# Designing a minibinder against endoribonuclease YbeY

The target is YbeY from Desulfovibrionaceae: MGVNLSIECSSDANFPLAKRELLHMADMLLEVLGLEGFDFDLKIVNDAAIAEVNEEFLGCVGPTNVLSFPFSETPDLEKNSFLGEIVLSVDTLARETRLYGQQPEEHTVRLLAHALLHLAGYDHGPEMYSLTDSAVESVSPEVRQRTSGWQ

The starting binder has 69 residues: RTISEAEFARRVERRFPSRRVRRRFLPALSDDAPTVTLTAYDGDEQVELTVTRRGGEVEIDPRTVRRPR

Predicted complex (target, then binder):
């Protein structure tokens, strides 16, 4: 229940979170965002792989931090528990963490929370931003506690 | 962008290993729903993908969607 995680890059030196922490983060995010009972696929890749998805399907050039593919526009747990798929680049994540001086777990939580809200059908706006901020505040300390000394 | 049905199926299988995500694309490969519009996000940027099947070929047409603030 929750997340189907696929890690398709193994450059562990730059990977911000271990598999166990990612699974825990995903479960906490579903809970705090009011999405309990739903599930989603999370694919962790490098810049080369995410750039290929961008070009092949979205017509965009180059890597990005996260791509989201909602399963439906209006998720309804009574019809289907699957929210869709999130593809995240560890390379872009690492660069953004260094560039902005953020804690790696906080940046990861923010990106995943934002992506999950897109999968859930939220539009950009104050509610989405407020939910994202609240999720970061609730989840990042729990993840940081588990990854103390990591990276 | 226009590709064969076989090439489209290969791209979907390669990029979306989950059977559930692939099922979002499969209606475009059947006679029941020759045109399917899918939503994707590049970070905050919404992209609508229109996938159309025509005579053994598949057209993928991505379009960026601007949202009012």
């Amino acid at each position: 229940m929750g997340v189907n995680l696929s890690i398709e890059c193994s450059s562990d030196a730059n990977f911000p979170l271990a598999k166990r922490e990612l699974l825990h983060m995903a479960d906490m995010l579903l809970e705090v965002l009011g999405l309990e009972g739903f599930d989603f696929d999370l694919k962790i890749v490098n810049d080369a792989a995410i750039a290929e998805v961008n070009e092949e399907f979205l017509g965009c050039v180059g890597p990005t931090n996260v791509l989201s593919f909602p399963f439906s526009e209006t998720p309804d747990l009574e019809k289907n528990s699957f929210l869709g798929e999130i593809v995240l680049s560890v390379d872009t994540l690492a660069r953004e963490t260094r560039l902005y001086g953020q804690q790696p777990e906080e940046h990861t939580v923010r990106l995943l929370a934002h992506a999950l809200l897109h999968l859930a059908g939220y539009d950009h706006g104050p509610e989405m931003y407020s939910l994202t901020d609240s999720a970061v505040e609730s989840v990042s300390p729990e993840v940081r506690q588990r990854t103390s000394g990591w990276q | 962008r226009t590709i064969s049905e076989a090439e489209f199926a290969r791209r979907v299988e390669r990029r979306f290993p989950s059977r559930r995500v692939r099922r979002r694309f499969l209606p475009a490969l059947s006679d029941d729903a020759p045109t399917v519009t899918l939503t994707a996000y590049d970070g905050d940027e919404q992209v609508e993908l229109t996938v159309t099947r025509r005579g053994g070929e598949v057209e993928i047409d991505p379009r960026t969607v601007r949202r009012p603030r």

The site on the target includes a helix carrying Glu52, Glu56, Phe57 and Leu58, and a strand running from Val66 to Pro70, with His114, His118 and His124 nearby. Asp41, Lys43, Phe71, Phe82 and Glu85 form another patch. All structures and outcomes here come from computation, and none has been measured. Each round makes one or more replacements in the binder and is compared with the working design, the best one so far.

## The paired strand and its surroundings

Round 1 combines Arg20Glu/Tyr41Trp, and predicted binding is about the same. In the binder's second helix, Glu20 gives up the arginine's salt bridges to target Asp39 and Asp41, but keeps Phe82 and reaches Phe71. In the first strand, Trp41 preserves the tyrosine's backbone pairing with target Ser68 and its packing against Ser68, Pro70 and His118, and adds His124. Both changes may be neutral, or they may cancel. Neither is kept.

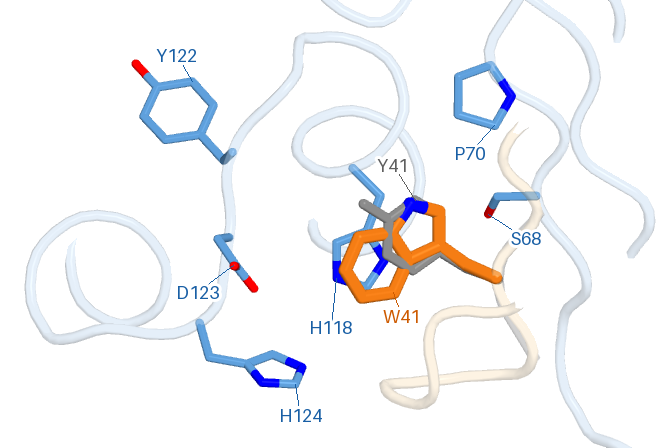
Tyr41Trp near target Ser68, Pro70, His118 and His124, with the old side chain gray, the new one orange and target residues blue. Each close-up shows one of several predicted models, with close polar atoms joined by dashes; the text goes by what most predictions agree on, which may be fewer bonds.

Round 2, Val47Met, comes out level in the prediction. This position in the binder's second strand rests on target Leu58, and the longer methionine also reaches Cys60. The extra contact brings no evident benefit, so valine stays.

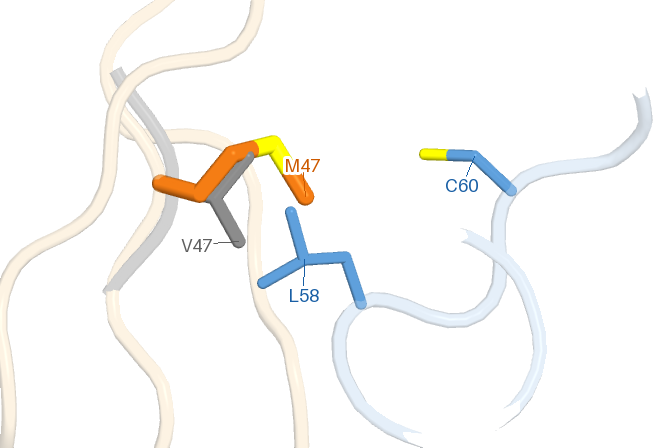
Val47Met with target Leu58 and Cys60.

In round 3, Tyr41Gln is predicted to bind more weakly. The complex cannot be modelled reliably, so the glutamine's contacts are unknown. A flexible amide is plausibly a poor substitute for a broad ring lying against target Pro70 and His118. Tyrosine remains.

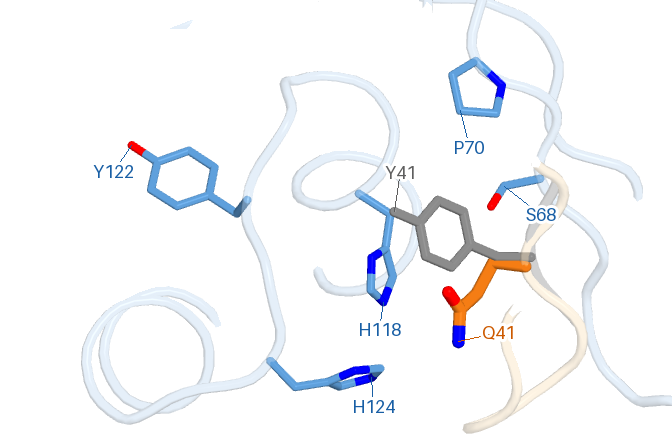
Tyr41Gln with target Ser68, Pro70, His118, Tyr122 and His124.

With Val21Ile/Asp42Asn in round 4, the modelled interaction gets stronger. Ile21, in the second helix, stays on target Phe82 and exchanges Glu85 for Gly84. Asn42, in the first strand, keeps the aspartate's hydrogen bond to target Thr64 and its packing on Thr64 and Leu67, while binder Ala40 gains Leu58. A neutral amide may cost less to bury than a carboxylate, and isoleucine offers more nonpolar surface, but their contributions cannot be separated. Both enter the working design.

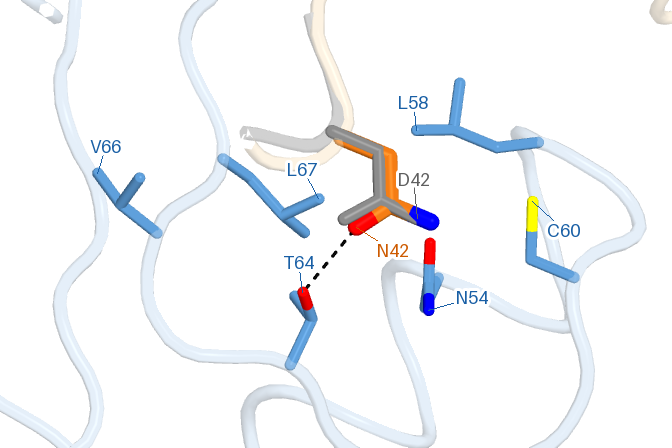
Asp42Asn with target Asn54, Leu58, Cys60, Thr64, Val66 and Leu67.

## Around target Phe57 and Leu58

Round 5, Phe16Tyr/Glu45Pro, falls far behind in the prediction and yields no trustworthy placement of the binder. Beforehand, Phe16 projects from a loop onto target Phe57 and Phe69, while Glu45 in the second strand only grazes Cys60. A hydroxyl could be unwelcome among those rings, and proline could distort the strand. This round cannot distinguish the two, and both are dropped.

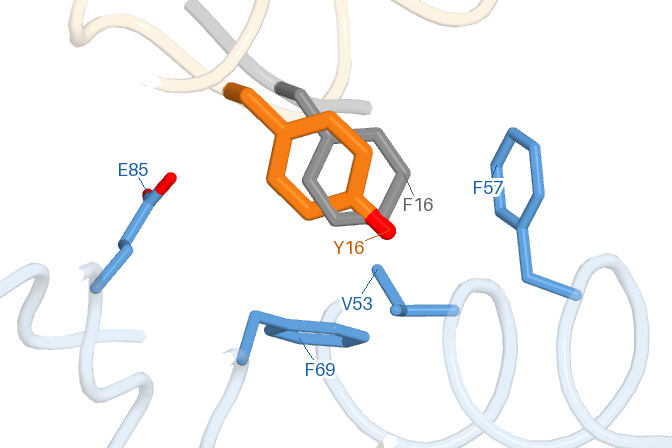
Phe16Tyr with target Val53, Phe57, Phe69 and Glu85.

Round 6 makes Leu49Ile, which is predicted to bind more tightly. Leucine in this second-strand position touches target Phe57, whereas isoleucine touches Leu58 as well. Binder Pro17 and Ser18 also gain packing against target Glu85 and Asp41, respectively. Branching close to the backbone suits a strand and may fit this nonpolar surface more snugly. Ile49 is carried forward.

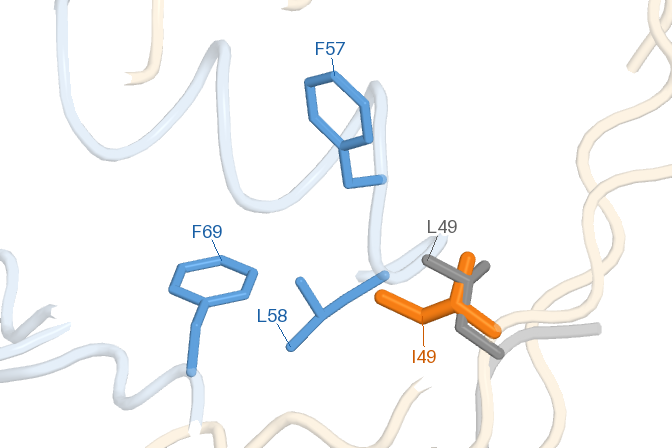
Leu49Ile with target Phe57, Leu58 and Phe69.

In round 7, Ile49Phe/Ile60Thr ranks worse. Phe49 keeps target Leu58 but loses Phe57, and Thr60 in the third strand gives up the isoleucine's faint contact with Glu56 and Phe57. Elsewhere, binder Arg24 gains target Pro70, but binder Gly43 loses its backbone hydrogen bond to His118. Poorer coverage of Phe57 is a possible cause, to which either replacement could contribute. Both isoleucines stay.

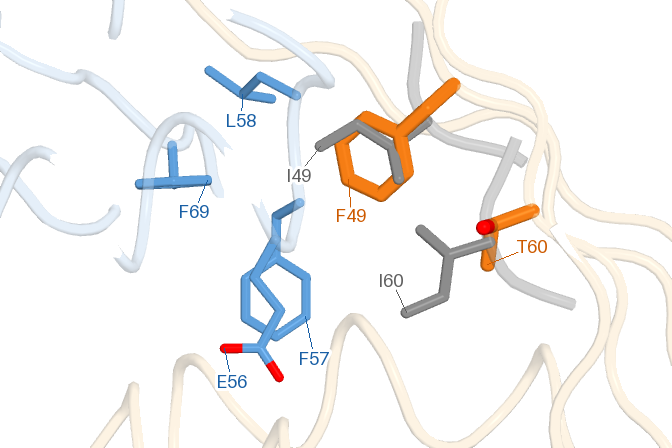
Ile49Phe/Ile60Thr with target Glu56, Phe57, Leu58 and Phe69.

## The patch at target Lys43 and Glu85

Round 8, Pro17Ala/Arg20Lys, comes out ahead in the prediction. Loop residue Pro17 packs against target Lys43 and Glu85; alanine keeps Lys43 and forms a backbone hydrogen bond to Glu85, plausibly using the amide hydrogen that proline lacks. Lys20 loses the salt bridge to target Asp39 but lies against Phe71 as well as Phe82. Binder Arg14 gains a backbone hydrogen bond to Lys43, and binder Phe16 reaches Glu85. The credit belongs to the pair, and both are adopted.

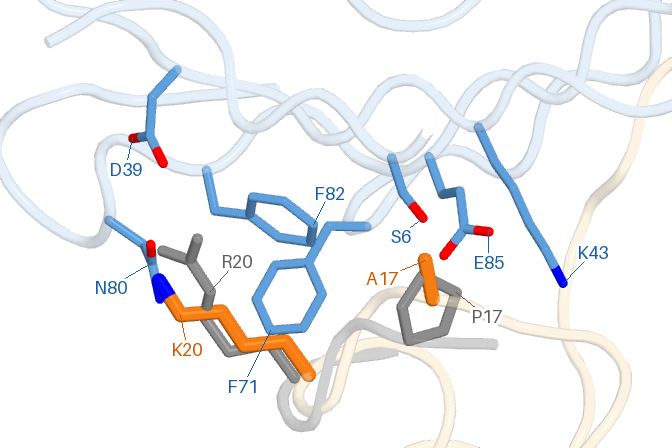
Pro17Ala/Arg20Lys with target Asp39, Lys43, Phe71, Phe82 and Glu85.

The modelled interaction gets weaker in round 9, with Arg14Trp/Ala17Met. In the first helix, Trp14 packs on target Glu52 and loses the backbone hydrogen bond to Lys43. Met17 retains its bond to Glu85 but also leaves Lys43, while binder Asn42 picks up Cys60. Added bulk at either position may prevent close approach to Lys43. The pair is set aside.

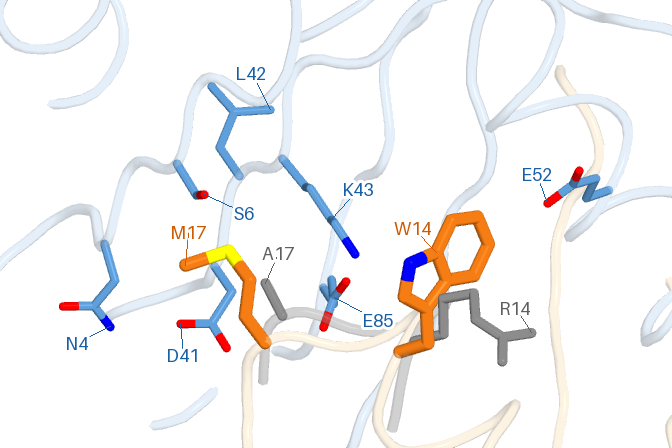
Arg14Trp/Ala17Met with target Asp41, Lys43, Glu52 and Glu85.

## The rim of the hydrophobic patch

Round 10, Val47Ile, leaves predicted binding essentially unchanged. Both side chains rest on target Leu58. Together with the methionine result, this suggests that valine already supplies the useful nonpolar contact, and it is retained.

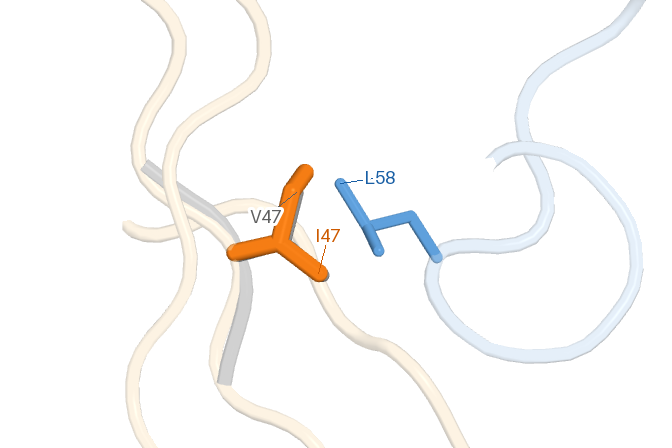
Val47Ile with target Leu58.

Phe8Tyr, in round 11, ranks about the same. Either ring in the first helix only brushes target Phe57, although binder Phe25 gains contact with Phe69. The position is probably peripheral enough for a hydroxyl to matter little. Phe8 stays.

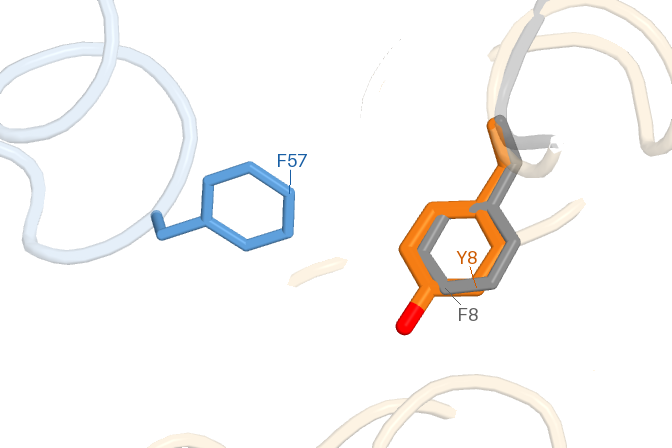
Phe8Tyr with target Phe57.

Round 12 tries Pro62Gly, with no clear change in the prediction. Proline in the third strand packs on target Leu58 and Gly59, while glycine only skims Phe57 and Leu58. Binder Asp44 also loses a hydrogen bond to His124. These contacts appear dispensable, but nothing is gained and proline remains.

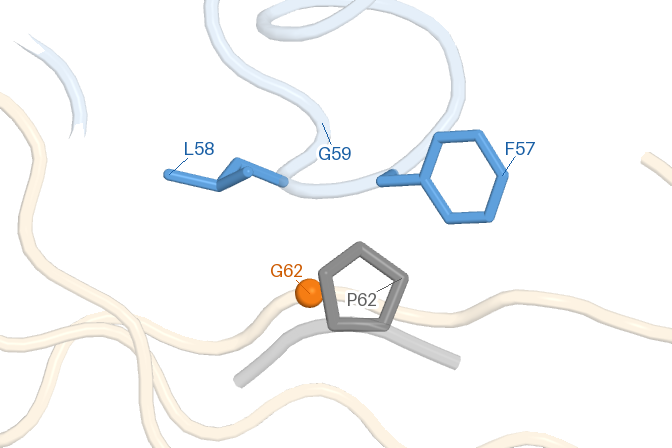
Pro62Gly with target Phe57, Leu58 and Gly59.

## Beside the target histidines

In round 13, Tyr41Ser is predicted to bind more weakly. Serine keeps the backbone pairing with target Ser68 and still touches His118, but loses the packing on Ser68 and Pro70. Binder Gly43 no longer pairs with Val66, and binder Asp44 stops packing on His114. New contacts from binder Asn42 to Asn54 and from binder Arg69 to Asp123 evidently do not compensate. With tryptophan tolerated and both glutamine and serine behind, a large ring seems to seat this strand. Tyr41 is kept.

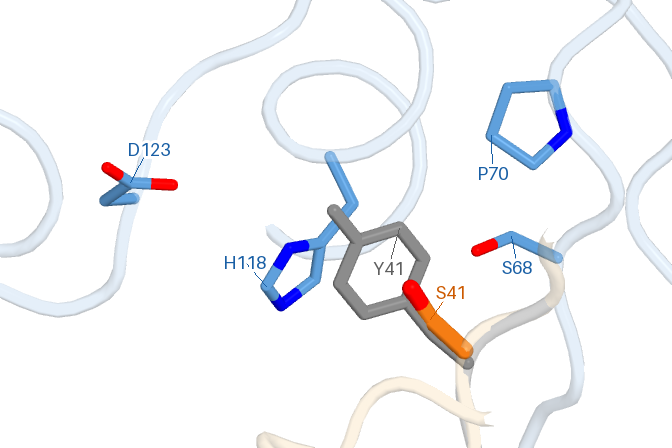
Tyr41Ser with target Ser68, Pro70, His118 and Asp123.

Round 14, Arg11Glu/Asp44His, ranks far worse. Arg11 in the first helix packs on target Glu56 and Phe57; glutamate instead puts a negative charge near Glu56. Loop residue Asp44 hydrogen-bonds to target His114 and His124, whereas histidine leaves both and only grazes Thr64. Binder Tyr41 slips from Ser68 and Pro70 toward Val66, and Asn42 loses its bond to Thr64, despite some new packing elsewhere. Charge repulsion and loss of the histidine contacts are both credible causes. Neither replacement is kept.

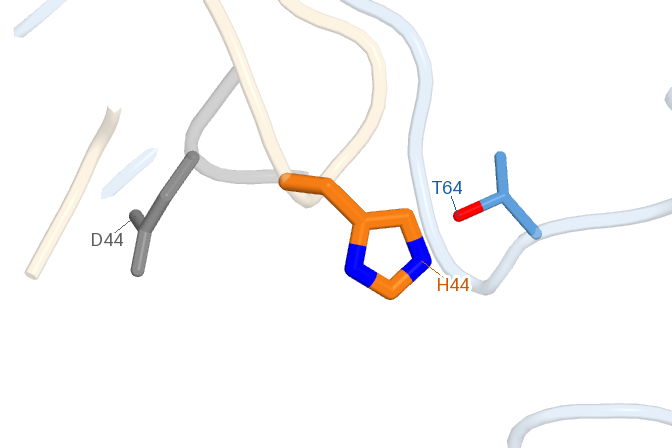
Asp44His near target Thr64, with the old binder laid onto the new pose.

## The binder's helices and their connecting loop

Round 15 makes Phe16Tyr alone, and the modelled interaction gets much weaker. Phenylalanine now contacts target Val53, Phe57, Phe69 and Glu85, but tyrosine holds only the last two. Binder Arg11 loses Phe57, Arg15 loses packing on Glu52, and Ala17 loses its bond to Glu85. The hydroxyl probably fits poorly in this largely nonpolar pocket and displaces its neighbours. It could therefore account for round 5, though that does not clear Glu45Pro. Phe16 stays.

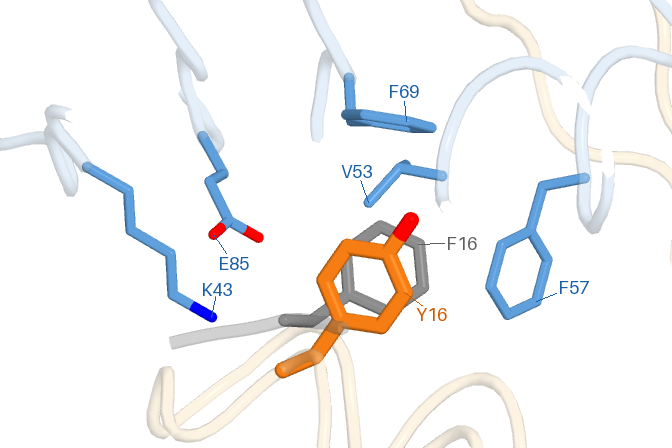
Phe16Tyr with target Val53, Phe57, Phe69 and Glu85.

With Val12Leu in round 16, the prediction holds steady. Either residue in the first helix packs on target Phe57. Binder Phe8 gains contact with that ring as Arg11 loses it, suggesting a reshuffle with no net benefit. Valine is retained.

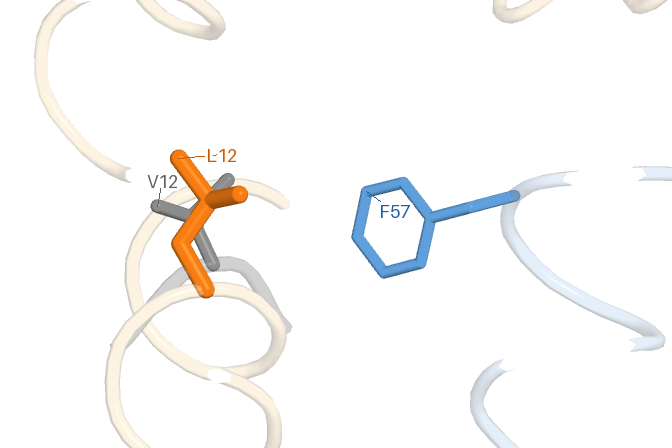
Val12Leu with target Phe57.

Round 17, Pro27Ala, is predicted to bind much more tightly. Neither residue at this second-helix position has a persistent target contact, and the only change noted elsewhere is a lost hydrogen bond from binder Asp44 to target His124. The contacts do not explain the gain. Alanine may let the helix form more regularly, but that is conjecture. It joins the working design.

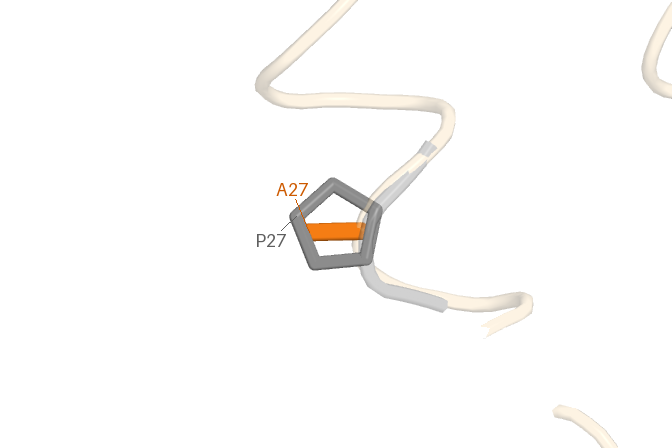
Pro27Ala, with no target residue close enough to be drawn.

## What the target wants

The best design carries Pro17Ala/Arg20Lys/Val21Ile/Pro27Ala/Asp42Asn/Leu49Ile. It ranks far better than the start, and its interface is predicted with confidence.

Its sequence is: RTISEAEFARRVERRFASRKIRRRFLAALSDDAPTVTLTAYNGDEQVEITVTRRGGEVEIDPRTVRRPR

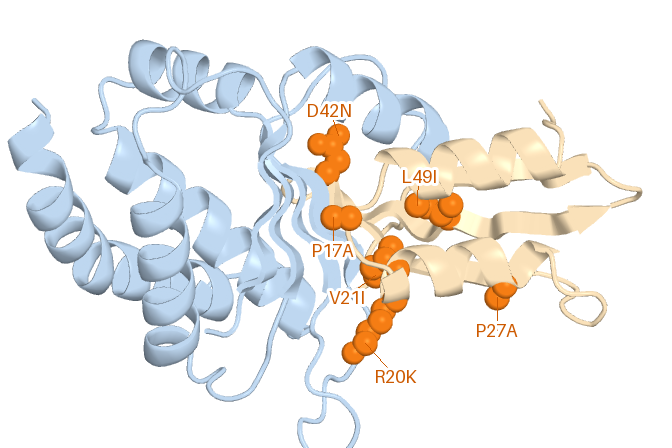
The final complex, with the target pale blue, the binder pale orange and side chains that differ from the start as orange spheres.

The predictions favor close nonpolar packing around target Val53, Phe57, Leu58 and Phe69, with phenylalanine at binder position 16 and isoleucine at 49. Tyrosine at 16 is the clearest thing to avoid. Extra bulk at binder positions 12 and 47 brings no predicted gain.

They also favor backbone pairing with target Val66 and Ser68, supported by a large aromatic residue at binder position 41 rather than serine or glutamine. Binder Asp44 beside target His114, and Arg11 and Arg15 against the acidic helix, are worth preserving, although Arg11 and Asp44 change only together and Arg15 is untested.

Binder Ala17 with Lys20, and Ile21 with Asn42, are favored as pairs, while Arg14Trp/Ala17Met and Ile49Phe/Ile60Thr are disfavored as pairs. Away from direct contact, the predictions strongly prefer alanine to proline at position 27, so the binder's own helix deserves attention alongside the residues that touch YbeY.